A binder for this site on AriR, a two-component-system connector protein from Escherichia, faced a mixed chemical surface. The site is largely helical, with a patch of leucine and isoleucine side chains bordered by lysine, arginine and acidic residues. The problem was to cover the nonpolar patch without stripping water from charges that would be left unpaired.

Target sequence: MSMQSQGMNFEMNLYAYLNKYDSRLSEEKLAIDKAVRDLYLYNEHVDNKSIILKLLSFLSSADDIVEKDIIRNALEVVLIFTLDDI

Starting minibinder, 75 residues: NPPPPTRAEIEAGVARTPAIERRAIRIFLKDAERQGRITGETVAIIAFIRRVMGSLIEDLEQLPPTVRLRRALAQ

Co-folded model of the target and the binder:
């Protein structure tokens, strides 16, 4: 097993960060929650890469500038908690 | 409930978009390197990332400032 597995540590660290800054990142957390829910609904594996791809899909289909900004910020948060050596 | 982003916040986010794109691409390239080869799926994912991020930058640069502010306040 890799010493820097991203599975459980990634999700735990991500949601700890989101919950700590809930008042400022509440819309971004909702976007991430939606991505995770979509993955579960279609029985897809949930990890950093699948969340990133889902958020990119949401971003590509959004037509509201504020929504696009929220999804871009959500993507940035996910990328911060993604280790480079995955 | 956080307020809608200001024009300055949107512009700051646009400035960060190239770094976000590079980091996302690096994640999928490193995954391909671990597997020992770049595949058609890898190429498609990178193309998708570049298209989505490029489109976002263009959208923000093309919208008049007053239109973007007005839409944000309408929410």
């Amino acid at each position: 097993m890799s010493m820097q597995s991203q599975g459980m540590n990634f999700e735990m660290n991500l949601y700890a960060y989101l919950n700590k800054y809930d008042s400022r990142l509440s819309e971004e957390k909702l976007a991430i929650d939606k991505a995770v829910r979509d993955l579960y609904l279609y029985n897809e594996h949930v990890d950093n890469k699948s969340i990133i791809l889902k958020l990119l899909s949401f971003l590509s289909s959004a037509d509201d500038i504020v929504e696009k900004d929220i999804i871009r910020n959500a993507l940035e948060v996910v990328l911060i908690f993604t280790l480079d050596d995955i | 409930n956080p307020p809608p982003p200001t024009r300055a916040e949107i512009e700051a986010g646009v400035a960060r978009t190239p770094a976000i794109e590079r980091r996302a691409i690096r994640i999928f390239l490193k995954d391909a390197e671990r597997q020992g080869r770049i595949t058609g799926e890898t190429v498609a994912i990178i193309a998708f990332i570049r298209r989505v991020m490029g489109s976002l930058i263009e959208d923000l640069e093309q919208l008049p400032p007053t239109v973007r502010l007005r839409r944000a306040l309408a929410q």

All structures were predicted, and effects on binding were estimated from the modelled interfaces rather than measured. Each trial made one mutation in the binder and was compared with the current lead, initially the starting design.

Trial 1 tested Val52His in the binder's second helix, where valine lay against target Leu56, Leu59 and Ser60. The mutation was strongly disfavored by the calculation. No reliable bound arrangement emerged, so the histidine's contacts could not be assigned. Its larger, polar ring probably fitted poorly into a leucine-lined space that had held a compact aliphatic group.

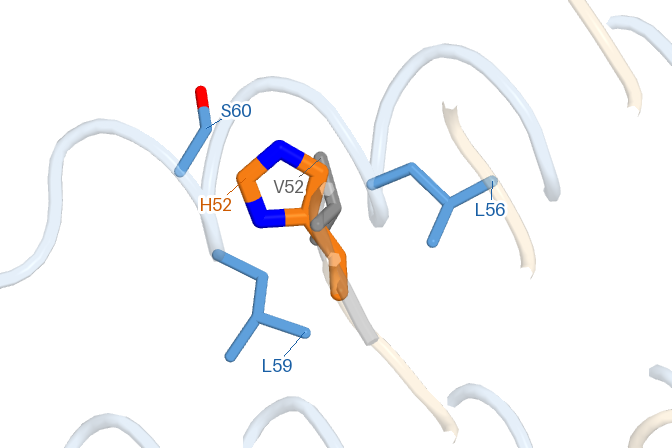
Val52His beside target Leu56, Leu59 and Ser60, with the old side chain in gray, the new one in orange and target residues in blue. The close-ups each come from a single predicted structure, whose polar contacts are dashed; the discussion ignores those that don't recur across predictions.

In trial 2, Pro18Leu replaced a first-helix proline that had no consistent contact with AriR. Computed binding went up, and the variant became the current lead. Leucine also stayed off the target, but binder Thr17 gained a hydrogen bond to target Arg72, while binder Pro5 and Leu60 lost contact with target Val66 and Ile65, respectively. Proline cannot donate a backbone hydrogen bond, so its removal may have allowed a more regular helix.

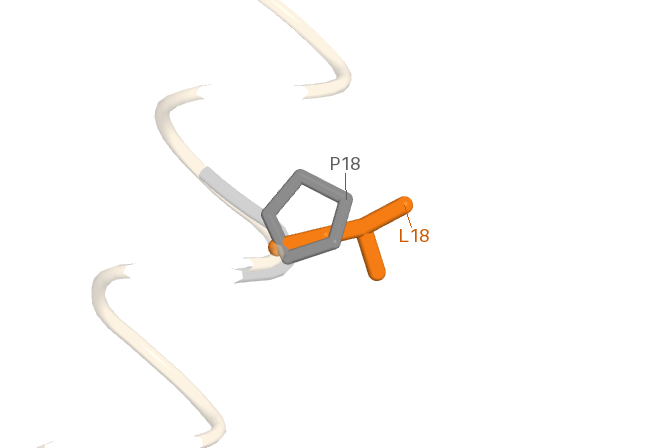
Pro18Leu, with no target residue near enough to be shown.

Trial 3, Asp31Val, removed a first-helix carboxylate that rested against target Lys49 and formed a salt bridge with it. Computed binding was essentially unchanged. Valine kept the contact without the charge pairing, and binder Phe48 reached target Ser60. The salt bridge may have offered little net benefit, as is common where water competes for both charges.

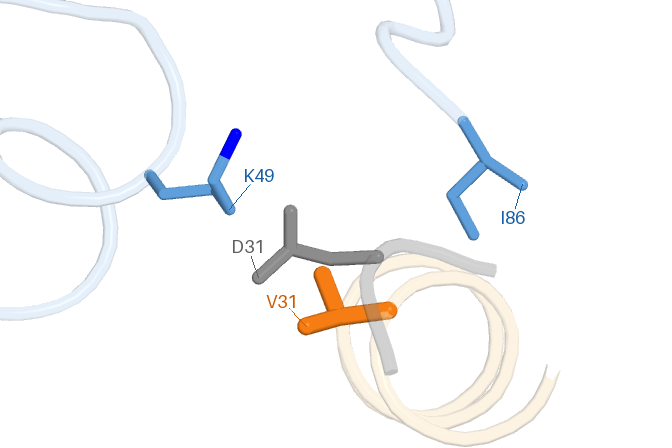
Asp31Val with target Lys49 and Ile86.

Trial 4 introduced Arg23Ile in the first helix, where arginine touched target Leu79 and hydrogen-bonded to its backbone. The calculation favored neither residue. Isoleucine met target Leu79 and Leu83, and new contacts elsewhere included binder Met53 with target Leu59. Added nonpolar contact may have offset the lost hydrogen bond.

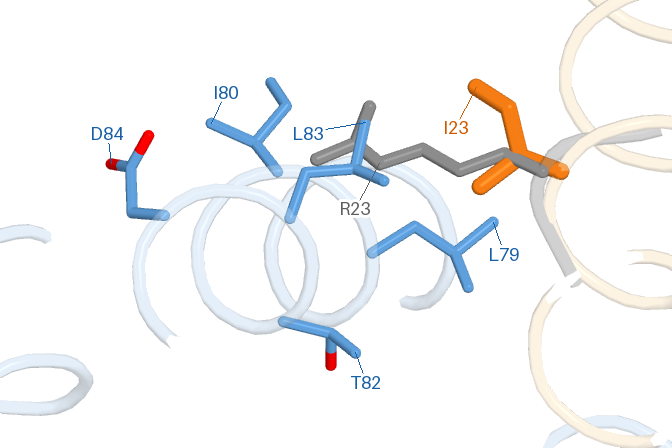
Arg23Ile with target Leu79, Ile80, Thr82, Leu83 and Asp84.

In trial 5, Ile45Gln placed an amide at a second-helix position that contacted target Leu53. The predicted stability of the complex stayed about the same. Glutamine touched the same leucine, suggesting that its methylene groups could stand in for isoleucine here.

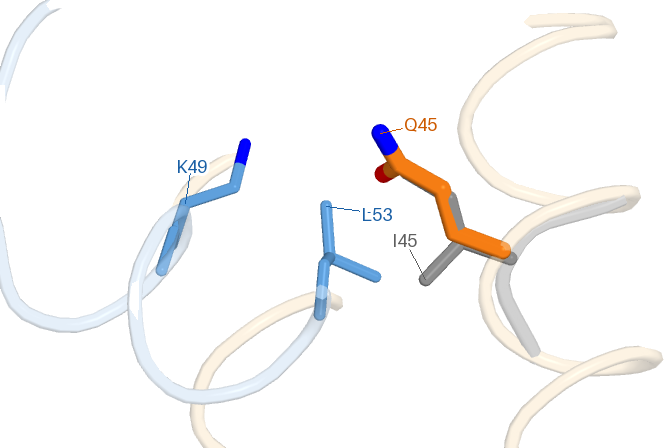
Ile45Gln with target Lys49 and Leu53.

Trial 6, Val67Leu, lengthened a side chain in the binder's C-terminal loop that sat against target Ile65. Computed binding held level. Leucine only grazed target Asp69, while binder Phe48 gained contact with target Ser60. The valine's original contact therefore appeared dispensable.

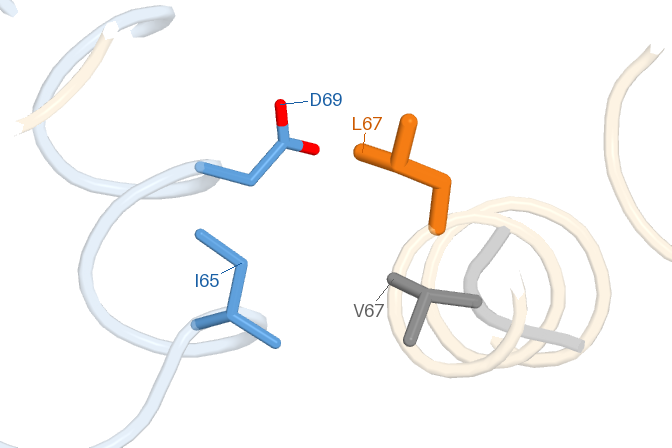
Val67Leu with target Ile65 and Asp69.

Trial 7 tested Ala24Leu in the first helix, where the alanine methyl group only just reached target Leu79. The mutation was predicted to stabilize the complex and was carried forward with Pro18Leu. Leucine nestled against target Ile52 and Leu79, probably filling hydrophobic space that alanine had left open. Binder Arg23 also gained a hydrogen bond to the backbone of target Thr82 and a salt bridge to target Asp84. In the second helix, binder Phe48 reached target Ser60, while binder Ile49 and Val52 lost contact with target Leu56.

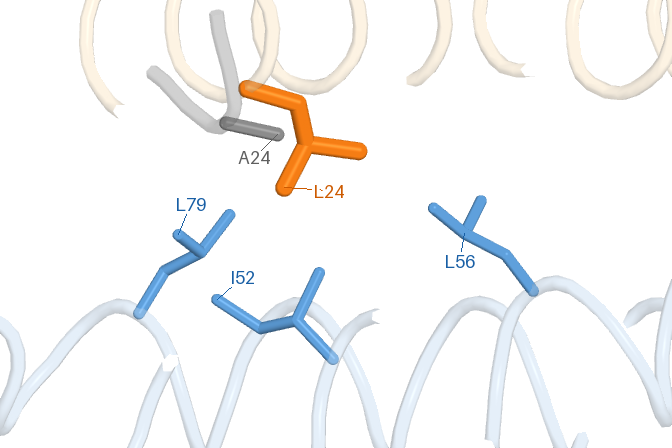
Ala24Leu with target Ile52, Leu56 and Leu79.

In trial 8, Glu61Arg reversed the charge of a second-helix residue with no persistent partner on AriR. Computed binding was about that of the current lead. Arginine found no partner either, and binder Phe48 slipped away from target Ser57. The position was probably too far from the interface for its charge to matter.

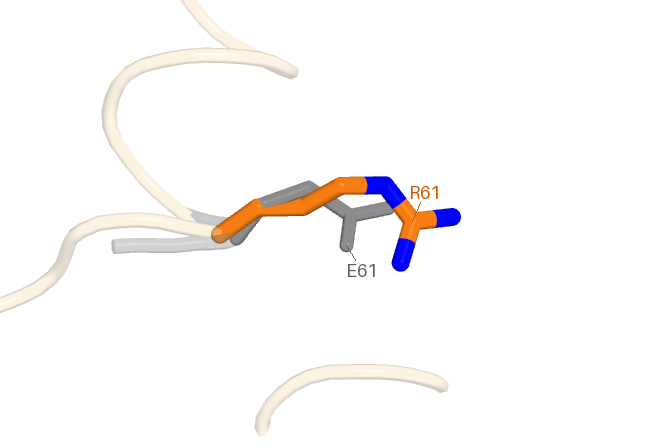
Glu61Arg, with no target residue close enough to appear.

Trial 9 made Ala74Gln near the binder's C terminus, where alanine lay on target Ile80. The mutation was neither favored nor disfavored by the calculation. Glutamine held no regular contact; binder Arg70 reached target Ile70, and binder Phe48 left target Ser57. The loop may have been adaptable enough to lose one small contact at little cost.

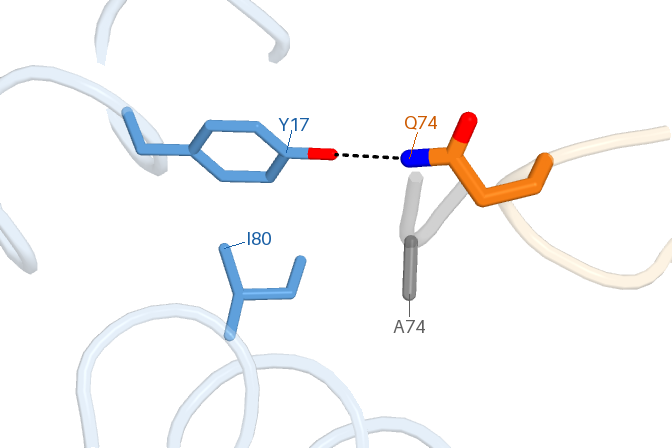
Ala74Gln with target Tyr17 and Ile80, the previous binder superimposed on the new pose.

Trial 10, Phe48Gly, removed a second-helix aromatic ring that covered target Leu56, Ser57 and Ser60. Computed binding scarcely moved. Glycine made no lasting contact, but neighboring binder Ile49 regained its contact with target Leu56. That may have compensated, or the ring may have contributed less than its size suggested.

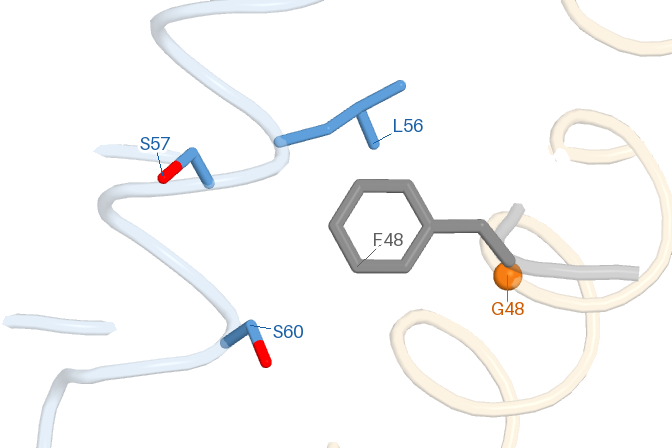
Phe48Gly with target Leu56, Ser57 and Ser60.

In trial 11, Leu73Tyr altered a C-terminal loop residue that leaned on target Tyr21 and Arg24. The complex was predicted to be about as stable as before. Tyrosine retained only the contact with target Arg24, so its ring and hydroxyl apparently found nothing extra at this edge of the site.

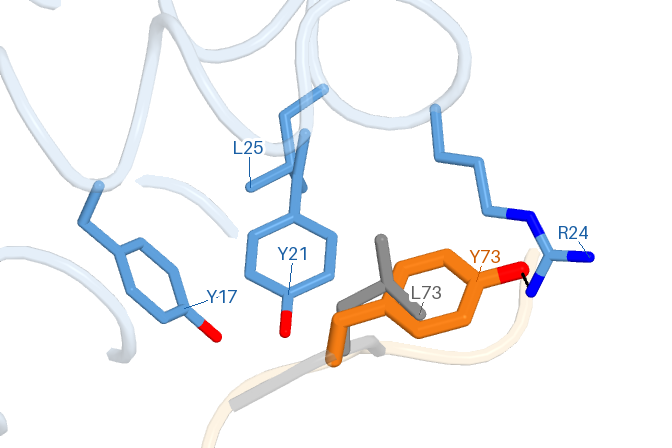
Leu73Tyr with target Tyr17, Tyr21, Arg24 and Leu25.

Trial 12, Ala74Lys, put a positive charge in place of the loop alanine that touched target Ile80. The calculation showed no clear preference. Like glutamine, lysine had no settled partner, and binder Phe48 again lost target Ser57. Both substitutions suggested that little depended on the alanine's contact.

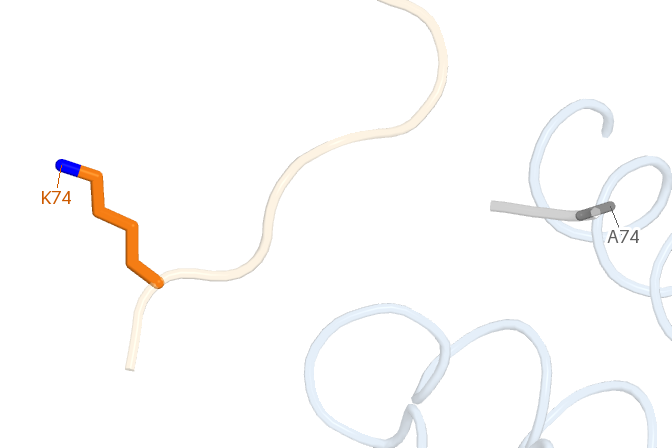
Ala74Lys, with the previous binder superimposed on the new pose and no target residue near enough to be shown.

Trial 13 tested Lys30Met in the first helix, where lysine brushed Asp85 and Ile86 at the target's C terminus. Computed binding remained similar. Methionine lay along target Asp84 and Asp85, while binder Leu69 lost contact with target Val66. An uncharged side chain probably gained little from lying closer to these acidic residues.

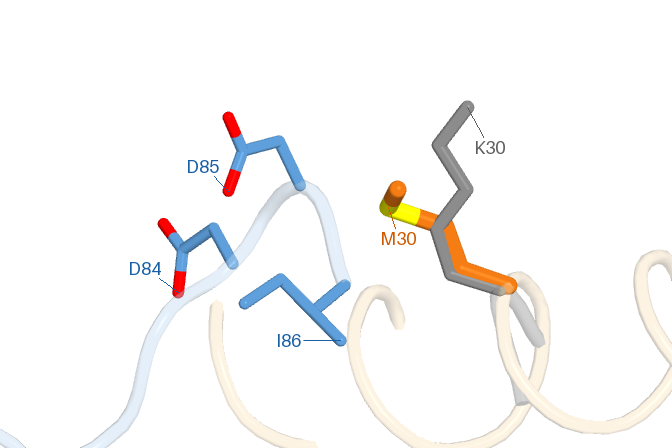
Lys30Met with target Asp84, Asp85 and Ile86.

In trial 14, Phe48Gln exchanged the ring over target Leu56, Ser57 and Ser60 for a flexible amide. This was predicted neither to stabilize nor to destabilize the complex. Glutamine only skimmed target Leu53, Leu56 and Ser57, while binder Ile27 and Arg70 picked up target Asp84 and Ile70, respectively. Together with the glycine variant, this implied that the aromatic ring was not required.

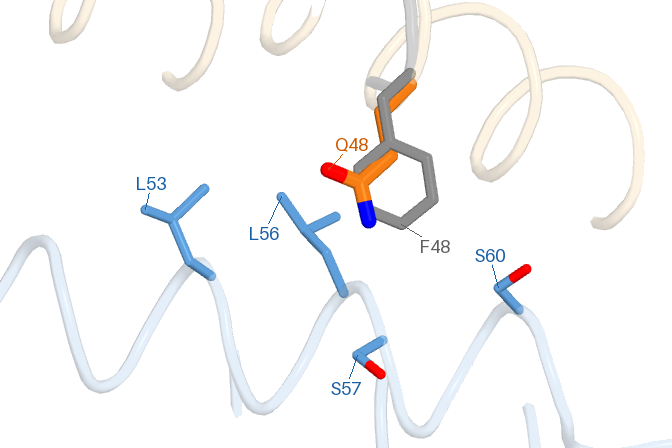
Phe48Gln with target Leu53, Leu56, Ser57 and Ser60.

Trial 15, Ser55Asp, added a negative charge where a second-helix serine lightly touched target Lys68. Computed binding showed no appreciable change. Aspartate formed no salt bridge or other sustained contact with AriR. Proximity to an opposite charge was apparently not enough, perhaps because that lysine already had a partner in binder Asp59.

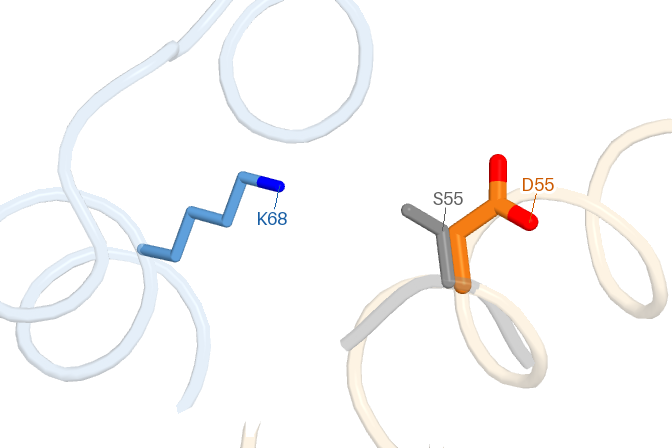
Ser55Asp with target Lys68.

Trial 16 introduced Arg16Tyr in the first helix, where arginine sat near the like charge of target Arg72. The calculation rated the variant level with the current lead. Tyrosine rested on target Arg72 and Glu76 and hydrogen-bonded to target Asn73 and Glu76, and binder Arg70 and Arg71 gained polar contacts. However, binder Ile20 lost target Glu76 and Leu79, and binder Leu69 lost target Val66, so gains and losses may have cancelled.

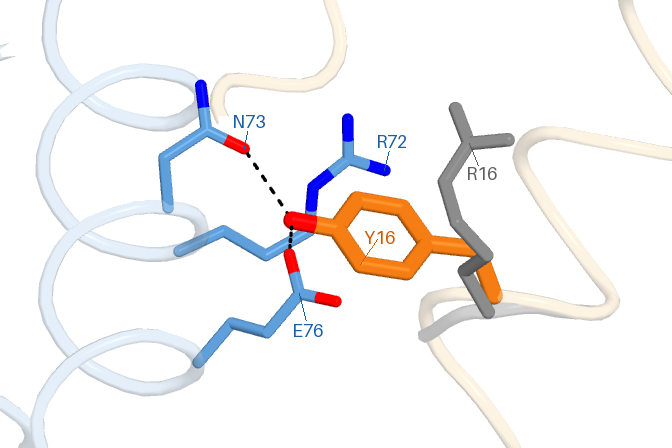
Arg16Tyr with target Arg72, Asn73 and Glu76.

In trial 17, Ile27Ala shortened a first-helix side chain that contacted target Lys49 and Thr82. Predicted stability was little affected. Alanine made only a glancing contact with target Ile86. Several other contacts lapsed, including binder Ile20 with target Leu79, while binder Ile49 regained target Leu56. The contacts did not explain why these losses were tolerated.

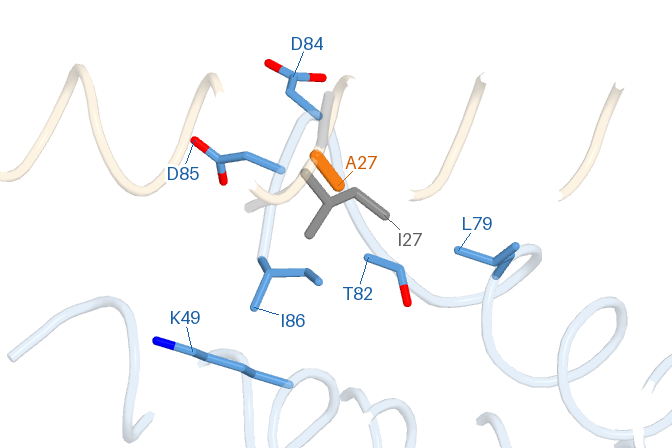
Ile27Ala with target Lys49, Leu79, Thr82, Asp84, Asp85 and Ile86.

Trial 18 tested Gly13Leu at a first-helix position in marginal contact with target Arg72. The mutation was favored by the calculation and joined the current lead. Leucine only brushed target Asp69 and Arg72; binder Thr17 and Ile20 lost their contacts with that arginine, and binder Phe48 lost target Ser57. These changes did not account for the gain, which may instead have reflected leucine's much greater tendency to form a helix.

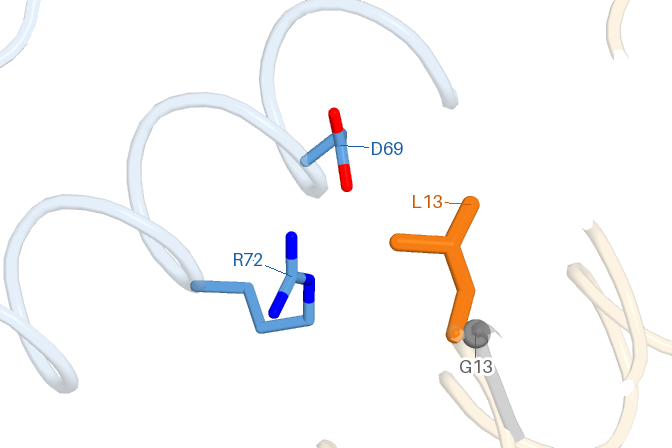
Gly13Leu with target Asp69 and Arg72.

Trial 19, Leu73Ile, moved the branch point of a loop side chain that touched target Leu25 in the current lead. Computed binding stayed level, and leucine was retained. Isoleucine contacted target Arg24 instead. As with tyrosine, the result suggested that this loop position had no strict shape requirement.

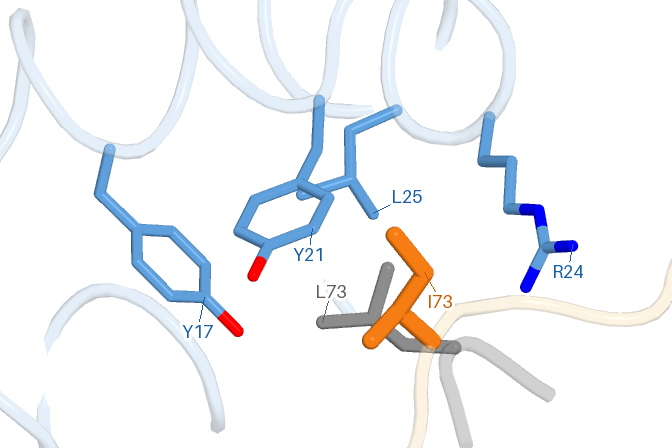
Leu73Ile with target Tyr17, Tyr21, Arg24 and Leu25.

The best design overall was Gly13Leu/Pro18Leu/Ala24Leu, whose computed binding was far above that of the starting design and whose interface was predicted with confidence.

Final sequence: NPPPPTRAEIEALVARTLAIERRLIRIFLKDAERQGRITGETVAIIAFIRRVMGSLIEDLEQLPPTVRLRRALAQ

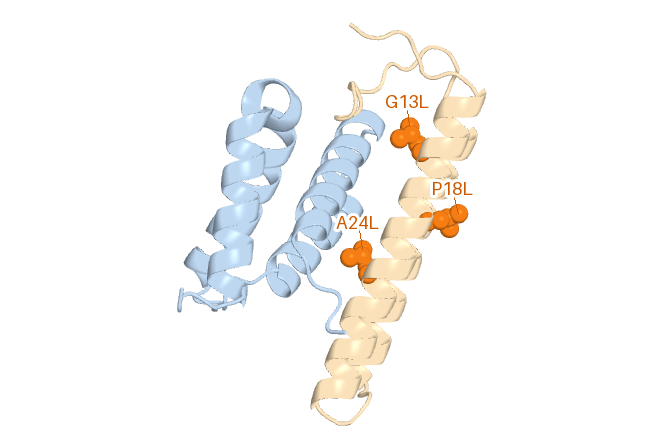
The final complex, with AriR in pale blue, the binder in pale orange and the Gly13Leu/Pro18Leu/Ala24Leu side chains as orange spheres.

Overall, the predictions favored a binder that met AriR's nonpolar patch with aliphatic side chains of suitable size. At binder position 24, leucine was preferred to alanine and reached target Ile52, Leu56 and Leu79 in the final model. At position 52, next to target Leu59 and Ser60, compact valine was strongly preferred to histidine. Leucine was also favored at positions 13 and 18 despite little or no target contact, probably because it supported the first helix.

Binder Ile20, Phe28 and Leu56 extended the nonpolar face, and binder Arg26 and Asp59 paired with target Asp84 and Lys68, respectively, although none of these positions was varied. Binder Arg16, Arg23 and Asp31 also formed salt bridges in the final model, but each had tolerated an uncharged replacement in an earlier lead. Positions 27, 30, 45 and 48 and the tested loop sites were similarly permissive, and new charges at the periphery brought no predicted benefit. The predictions thus favored keeping a leucine-sized hydrophobic group at position 24 and a small aliphatic one at 52, while avoiding a bulky polar ring at 52 and helix-weakening glycine or proline at 13 and 18.